Nanobody design against a Streptomyces integrase core domain-containing protein

Target sequence, possibly one domain of the protein: MRERDITGVTRRKRRSLTRPAKKAVPAHDLIGRDFTAADPGLKLVGDITYIPTDKGWLYLATWLDLATREIVGYSMADHHRASLVVDALTMAAGRGRLQTGCIVHSDRGAEYTSDELRREISRLGLRQSMG

Starting nanobody (VHH) sequence: QVQLQESGGGLVQPGGSLRLSCAASGSISSINGLGWYRQAPGKQRELVAAIIIGDIKYYADSVKGRFTISRDNAKNTVYLQMNSLKPEDTAVYYCTAFFRGPTGEYWGQGTQVTVSS

A model of the two together, with the target as the first chain:
Amino acid sequence: MRERDITGVTRRKRRSLTRPAKKAVPAHDLIGRDFTAADPGLKLVGDITYIPTDKGWLYLATWLDLATREIVGYSMADHHRASLVVDALTMAAGRGRLQTGCIVHSDRGAEYTSDELRREISRLGLRQSMG
Amino acid sequence: QVQLQESGGGLVQPGGSLRLSCAASGSISSINGLGWYRQAPGKQRELVAAIIIGDIKYYADSVKGRFTISRDNAKNTVYLQMNSLKPEDTAVYYCTAFFRGPTGEYWGQGTQVTVSS
């Protein structure tokens, strides 16, 4: 049986006795409305494009270099879990597009406030910024 | 808010070429990208090609090397050059817009492409 009929019609929301997921602590805004950069690999802006299809959403995460205005990493998937934005960032790193201390800026979306992204940013020696 | 108008469809023999156009108007400054879906009878919609901010281009495997997407920002128009057309490319082709975050669906009315001898 397809899950949609069961999920969409009969589910009753129950209060869990476990605490809700911890509220993510947003990173400080390191950009201060300055969306310019002197050199490539110093500041990136993350964005997620939502693509509607008959089967649901297709998601494209991108990291834009603010000096070159080029997308230096991207990832496409049928989910918008944190790995989507992490895979895009890992692509930019693997292509040699990031300097140490590069600022990676985004909104406060759940994909960007995840522990997975924070760990990858730290591992790559980058600085997280949120607006 | 965003209006999309496709044109350029038609009937063509196998191996032929067509160029589709999609003119965008309205609140176009919020668009992260434009693209083309196709839907053949009895099949699900397939993302064929997309052009995203920073000129990131996507092509479905079934059309790579045969289709080329491009954009004229001055005219707010996206083109799909379709070469070496095959009968399996027969479908209604829809222009669509892609946005940051979840938004409603924005589709044109579609243009029929038929590849038949």

The site centres on the target strand from Asp47 to Thr53, with Trp57, Leu58, Leu60, Thr62, Tyr74 and Met76 in other strands and Asp54 and Ile71 in loops. Initially, the binder's CDR3 lies along the first strand, CDR1 meets target Asp47 and Thr49, and CDR2 covers target Leu60, Ile71 and Tyr74. Numbering is sequential along each chain and follows no antibody scheme. All structures and binding effects here are computed, and only experiments could confirm them.

The first design carries N32G/G101N. Binder Asn32 in CDR1 hydrogen-bonds to target Asp47 and Thr49, and Gly101 in CDR3 pairs backbone to backbone with target Ile48. Computed binding goes down. The variant cannot be placed reliably, so lost hydrogen bonding is only a possible cause.

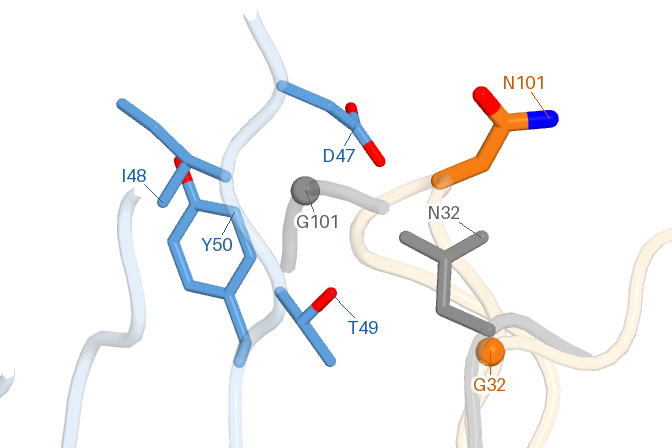
N32G/G101N beside target Asp47, Ile48 and Thr49, with old side chains gray, new ones orange and target residues blue. The close-ups each come from a single predicted structure, whose polar contacts are dashed; the text goes by what most predictions agree on, which may be fewer bonds.

F98Y/F99L/R100V alters the starting CDR3, where Phe98 rests on target Ile51, Phe99 grazes the same strand, and Arg100 forms a salt bridge with target Asp47. This design underperforms in silico. Again no dependable binding geometry emerges. Removing the salt bridge may matter, but the substitutions cannot be separated.

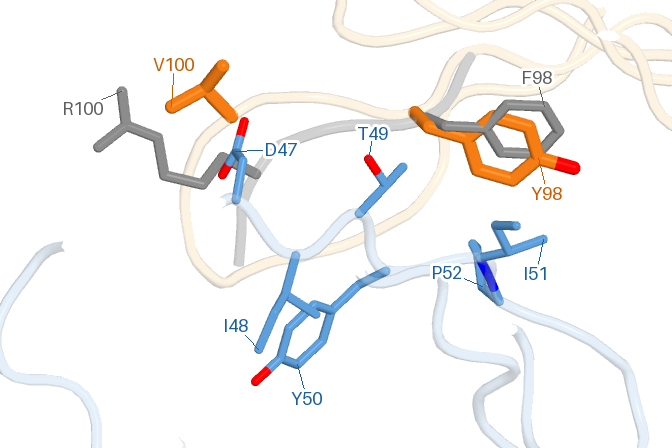
R100V and F98Y, laid onto the earlier pose, along target Asp47 to Pro52.

G101L puts a hydrophobic side chain on the glycine that bonds to target Ile48. Predicted binding is essentially unchanged. The binder shifts, losing that bond and its Ile53 contact with target Ile71, while Leu101 only brushes target Arg14. In possible compensation, binder Ile52 reaches target Thr49 and Ile51, and binder Arg100 pairs with target Asp107.

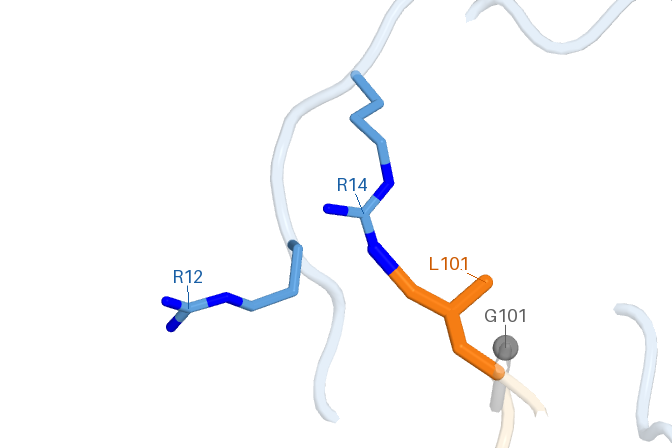
G101L near target Arg12 and Arg14, with the old binder laid onto the new pose.

I53V/R100Q/G101R replaces residues that contact target Ile71, Asp47 and Ile48, respectively. The predicted effect is neutral. In a shifted pose, the shorter Val53 hardly reaches target Ile71, Gln100 hydrogen-bonds to target Asp47 and Asp107, and Arg101 forms a salt bridge with the latter. These bonds, with added packing from binder Ile52 and Pro102, may offset the losses.

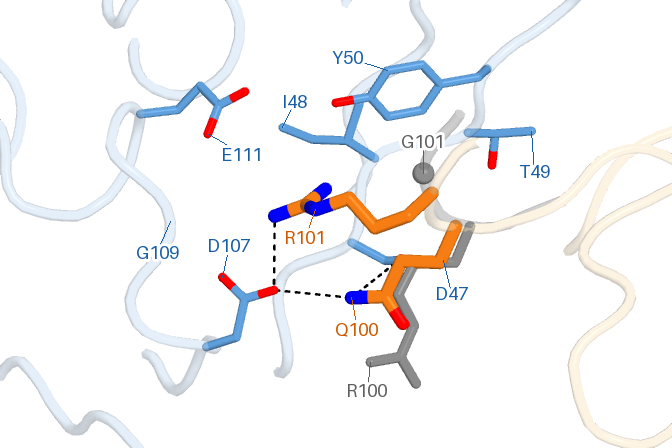
R100Q and G101R near target Asp47, Ile48 and Asp107.

G101I places a branched side chain at the position paired with target Ile48. Computed binding holds about level, so the starting nanobody remains the best design so far. The pose moves, and Ile101 trades the backbone bond for packing against target Arg11. As with leucine, contacts gained elsewhere seem to balance the exchange.

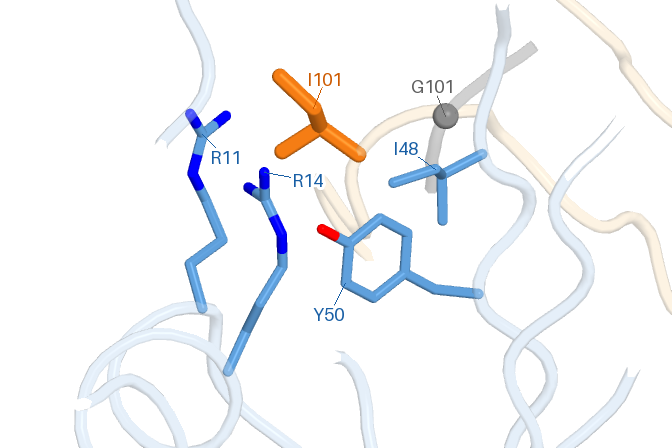
G101I among target Arg11, Arg14, Ile48 and Tyr50.

F98L replaces the CDR3 ring that rests on target Ile51. The substitution is predicted to stabilize the complex and is carried forward. Leu98 keeps the contact, while a shift brings binder framework Leu47 against target Ile51 and binder Arg100 into a salt bridge with target Asp107. The benefit may come from this reseating more than from leucine's own packing.

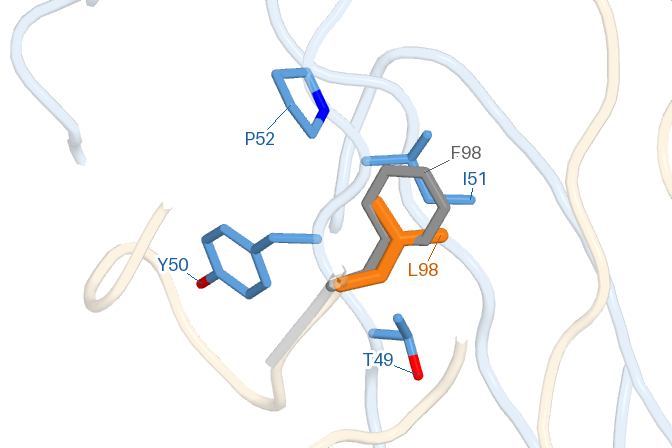
F98L beside target Thr49 to Pro52, with the old binder laid onto the new pose.

N32S/I52F/T103P is made on that design, where Asn32 bonds to target Asp47 and Thr49, Ile52 in CDR2 touches target Thr49 and Leu60, and Thr103 in CDR3 skims target Arg11. It performs about equally in silico and is not kept. Phe52 adds target Ile51 and Met76, and Pro103 meets target Pro52 and Trp57. However, Ser32 bonds only to target Thr49 and binder Leu47 leaves target Ile51, perhaps cancelling the gains.

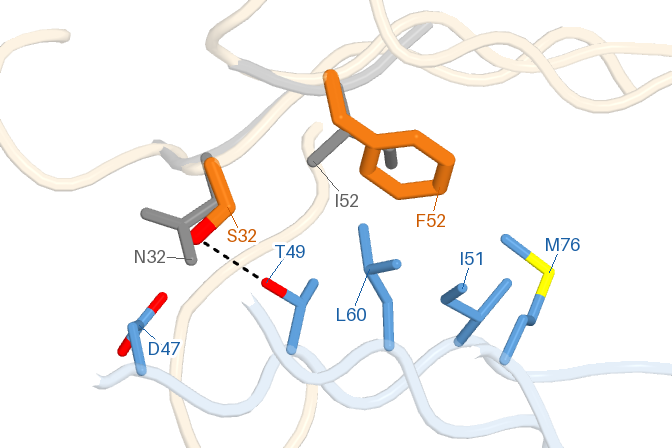
I52F and N32S with target Asp47, Thr49, Ile51, Leu60 and Met76.

I53V/P102E changes binder Ile53, now only grazing target Ile71, and Pro102, which sits against target Tyr50. The predicted effect is negative. Val53 remains marginal, Glu102 scarcely meets the tyrosine, and binder Leu47 and Tyr58 lose packing. Reduced hydrophobic contact plausibly outweighs a new contact between binder Thr103 and target Trp57.

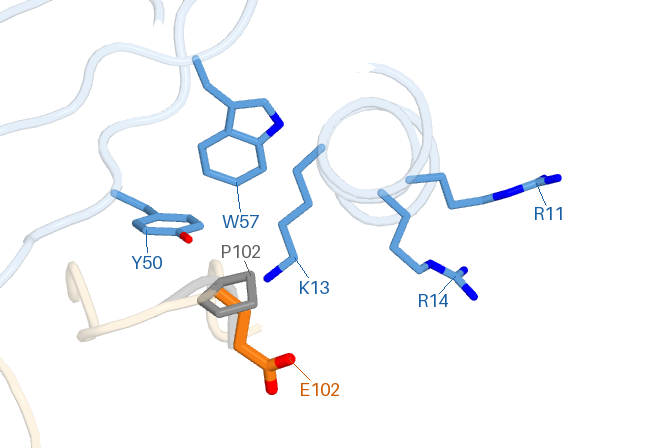
P102E near target Arg11, Lys13, Arg14, Tyr50 and Trp57.

L98Y/P102E/E105M also builds on the F98L design, where Leu98 touches target Ile51, Pro102 touches target Tyr50, and Glu105 has no lasting partner. Computed binding goes up, and all three are kept. In a shifted pose, Tyr98 spans target Ile51 and Pro52, and Met105 joins it on that proline. Glu102 again offers little contact, but binder Thr103 takes over at target Tyr50. Better nonpolar coverage may explain the gain, even though binder Glu46 now lies against the like-charged target Asp54. No single substitution can be credited.

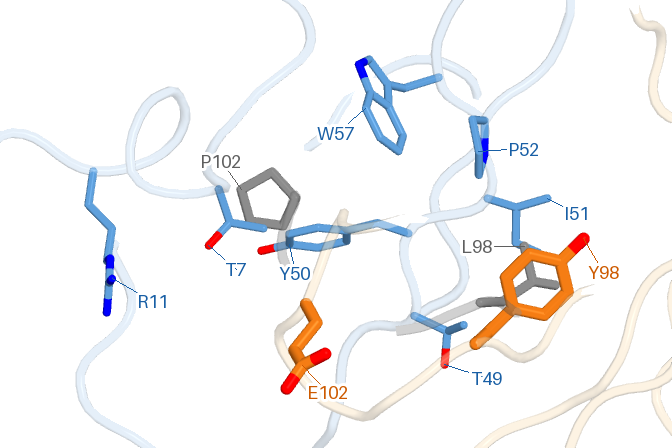
L98Y and P102E with target Tyr50, Ile51, Pro52 and Trp57.

T103P changes a threonine that now lies against target Tyr50 and Trp57. It is predicted to destabilize the complex and is dropped. Pro103 holds only the tyrosine, suggesting that contact with the tryptophan matters.

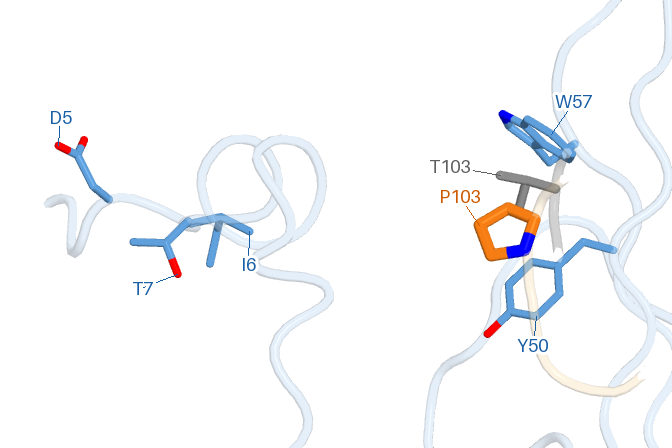
T103P beside target Tyr50 and Trp57.

N32S/T103P combines that substitution with a change to the asparagine bonded to target Asp47 and Thr49. The pair outperforms the best design so far in silico and is carried forward. Ser32 bonds to target Thr49, the binder's Gly101 backbone picks up target Asp47, and Pro103 touches both aromatic rings. Only serine distinguishes this design from the previous one, so it helps in this setting, perhaps by leaving CDR3 room to settle. The same pair gives no gain alongside I52F on the earlier CDR3, so context appears important.

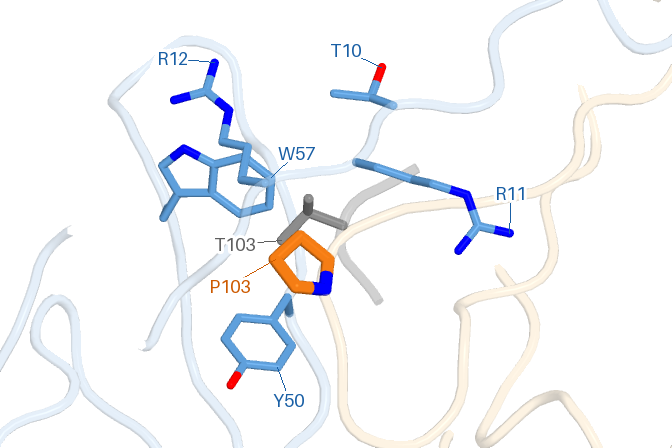
T103P near target Arg11, Tyr50 and Trp57, with the old binder laid onto the new pose.

I52F/R100K/G104R follows. Binder Ile52 contacts target Ile51 and Leu60, Arg100 now hardly reaches target Asp47, and Gly104 has no consistent contact. The predicted effect is positive, and the set is retained. Phe52 extends to target Thr49, Lys100 rests against target Asp47, and Arg104 stays free. The broader ring and the lysine's fit are both plausible contributors.

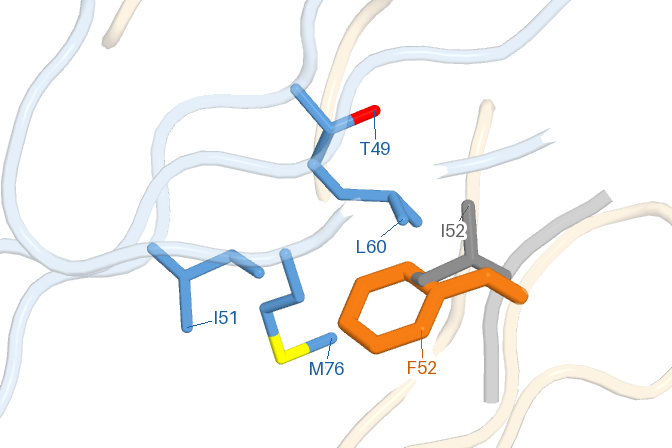
I52F against target Thr49, Ile51, Leu60 and Met76.

K57I/F99S changes a CDR2 residue and a CDR3 residue, neither in sustained contact with the target. Computed binding rises, making this the best design so far. Neither new side chain engages the target. Binder Tyr37 gains packing on target Pro52 while binder Ser32 loses packing on target Thr49, which does not clearly explain the result.

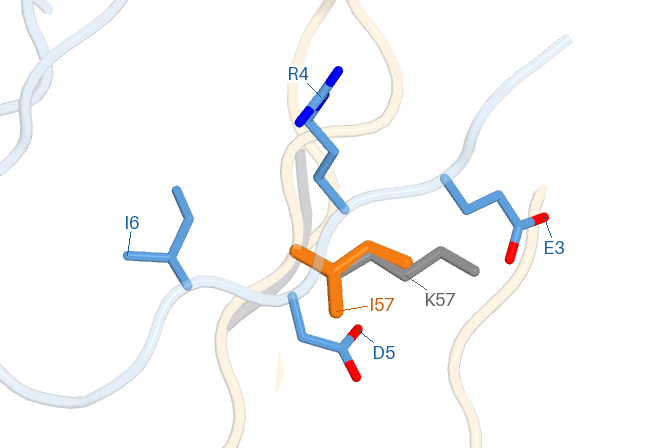
K57I and target Glu3 to Ile6, with the old binder laid onto the new pose.

I56V/I57E shortens binder Ile56, which lies on target Leu60 and Tyr74, and puts a charge on its non-contacting neighbour. The design underperforms in silico and is set aside. Val56 keeps both partners and Glu57 finds none, so the contacts leave the decline unexplained.

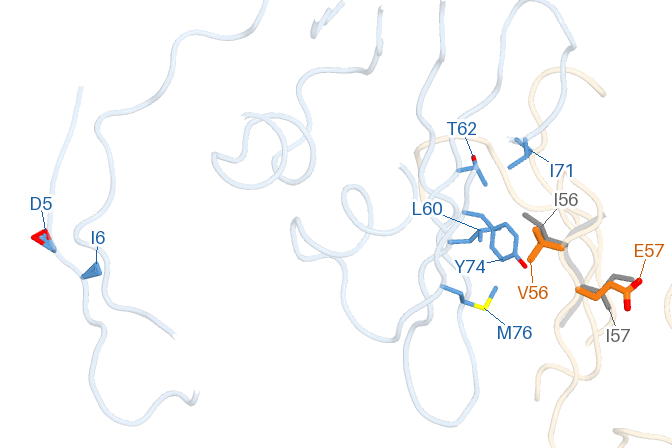
I56V/I57E with target Asp5, Ile6, Leu60 and Tyr74.

S32D/I53W/I57K replaces binder Ser32, bonded to target Thr49, Ile53, resting on target Ile71, and the unengaged Ile57. Computed binding falls sharply. The pose shifts, Asp32 loses the hydrogen bond, Trp53 stays on target Ile71, and Lys57 brushes target Met76. Binder Tyr37 and Phe52 lose some packing, although Lys100 gains a salt bridge to target Asp47. Repulsion between that aspartate and binder Asp32 is a plausible cause, but tryptophan's bulk or the restored lysine could contribute.

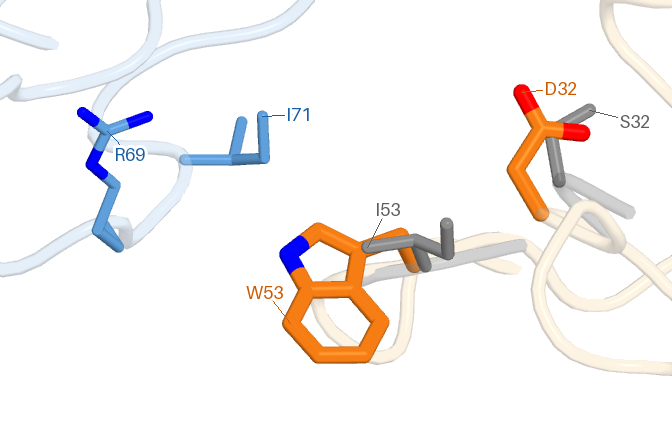
I53W and S32D with target Arg69 and Ile71, the old binder laid onto the new pose.

The best design overall is the one produced by K57I/F99S. It differs from the start by N32S/I52F/K57I/F98Y/F99S/R100K/P102E/T103P/G104R/E105M, and has far better predicted binding and a confidently modelled interface.

Its sequence is: QVQLQESGGGLVQPGGSLRLSCAASGSISSISGLGWYRQAPGKQRELVAAIFIGDIIYYADSVKGRFTISRDNAKNTVYLQMNSLKPEDTAVYYCTAYSKGEPRMYWGQGTQVTVSS

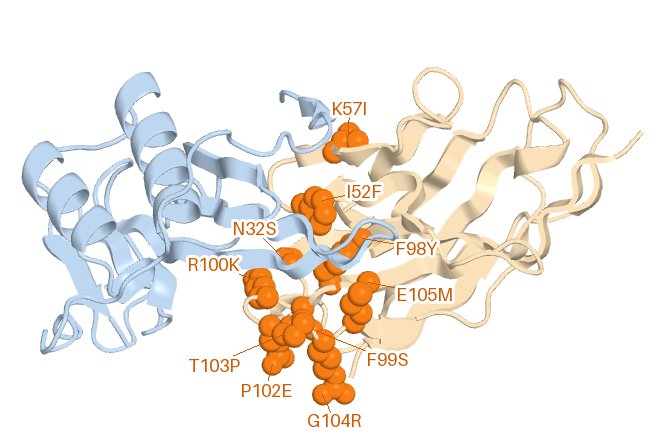
The final complex, with the target pale blue, the binder pale orange and side chains that differ from the start as orange spheres.

The predictions favor broad nonpolar coverage of the target's strands. Aromatic binder residues at 52 and 98 cover target Thr49 and Ile51, binder Tyr37 and Met105 meet target Pro52, and binder Pro103 contacts target Tyr50 and Trp57. Isoleucines at binder 53 and 56 cover target Ile71, Leu60 and Tyr74. At the polar end, the favored arrangement has a small hydrogen-bonding residue at binder 32 for target Thr49, lysine at 100 beside target Asp47, and glycine at 101 bonding through its backbone to target Asp47 and Ile48.

Larger side chains at binder 101 bring no predicted gain, and proline at 103 is favored only in combination. Acidic residues at binder 32 or 57, tryptophan at 53 and valine at 56 are best avoided, though each is seen only alongside other substitutions. Most favorable changes also come in groups, so the predictions support keeping them together.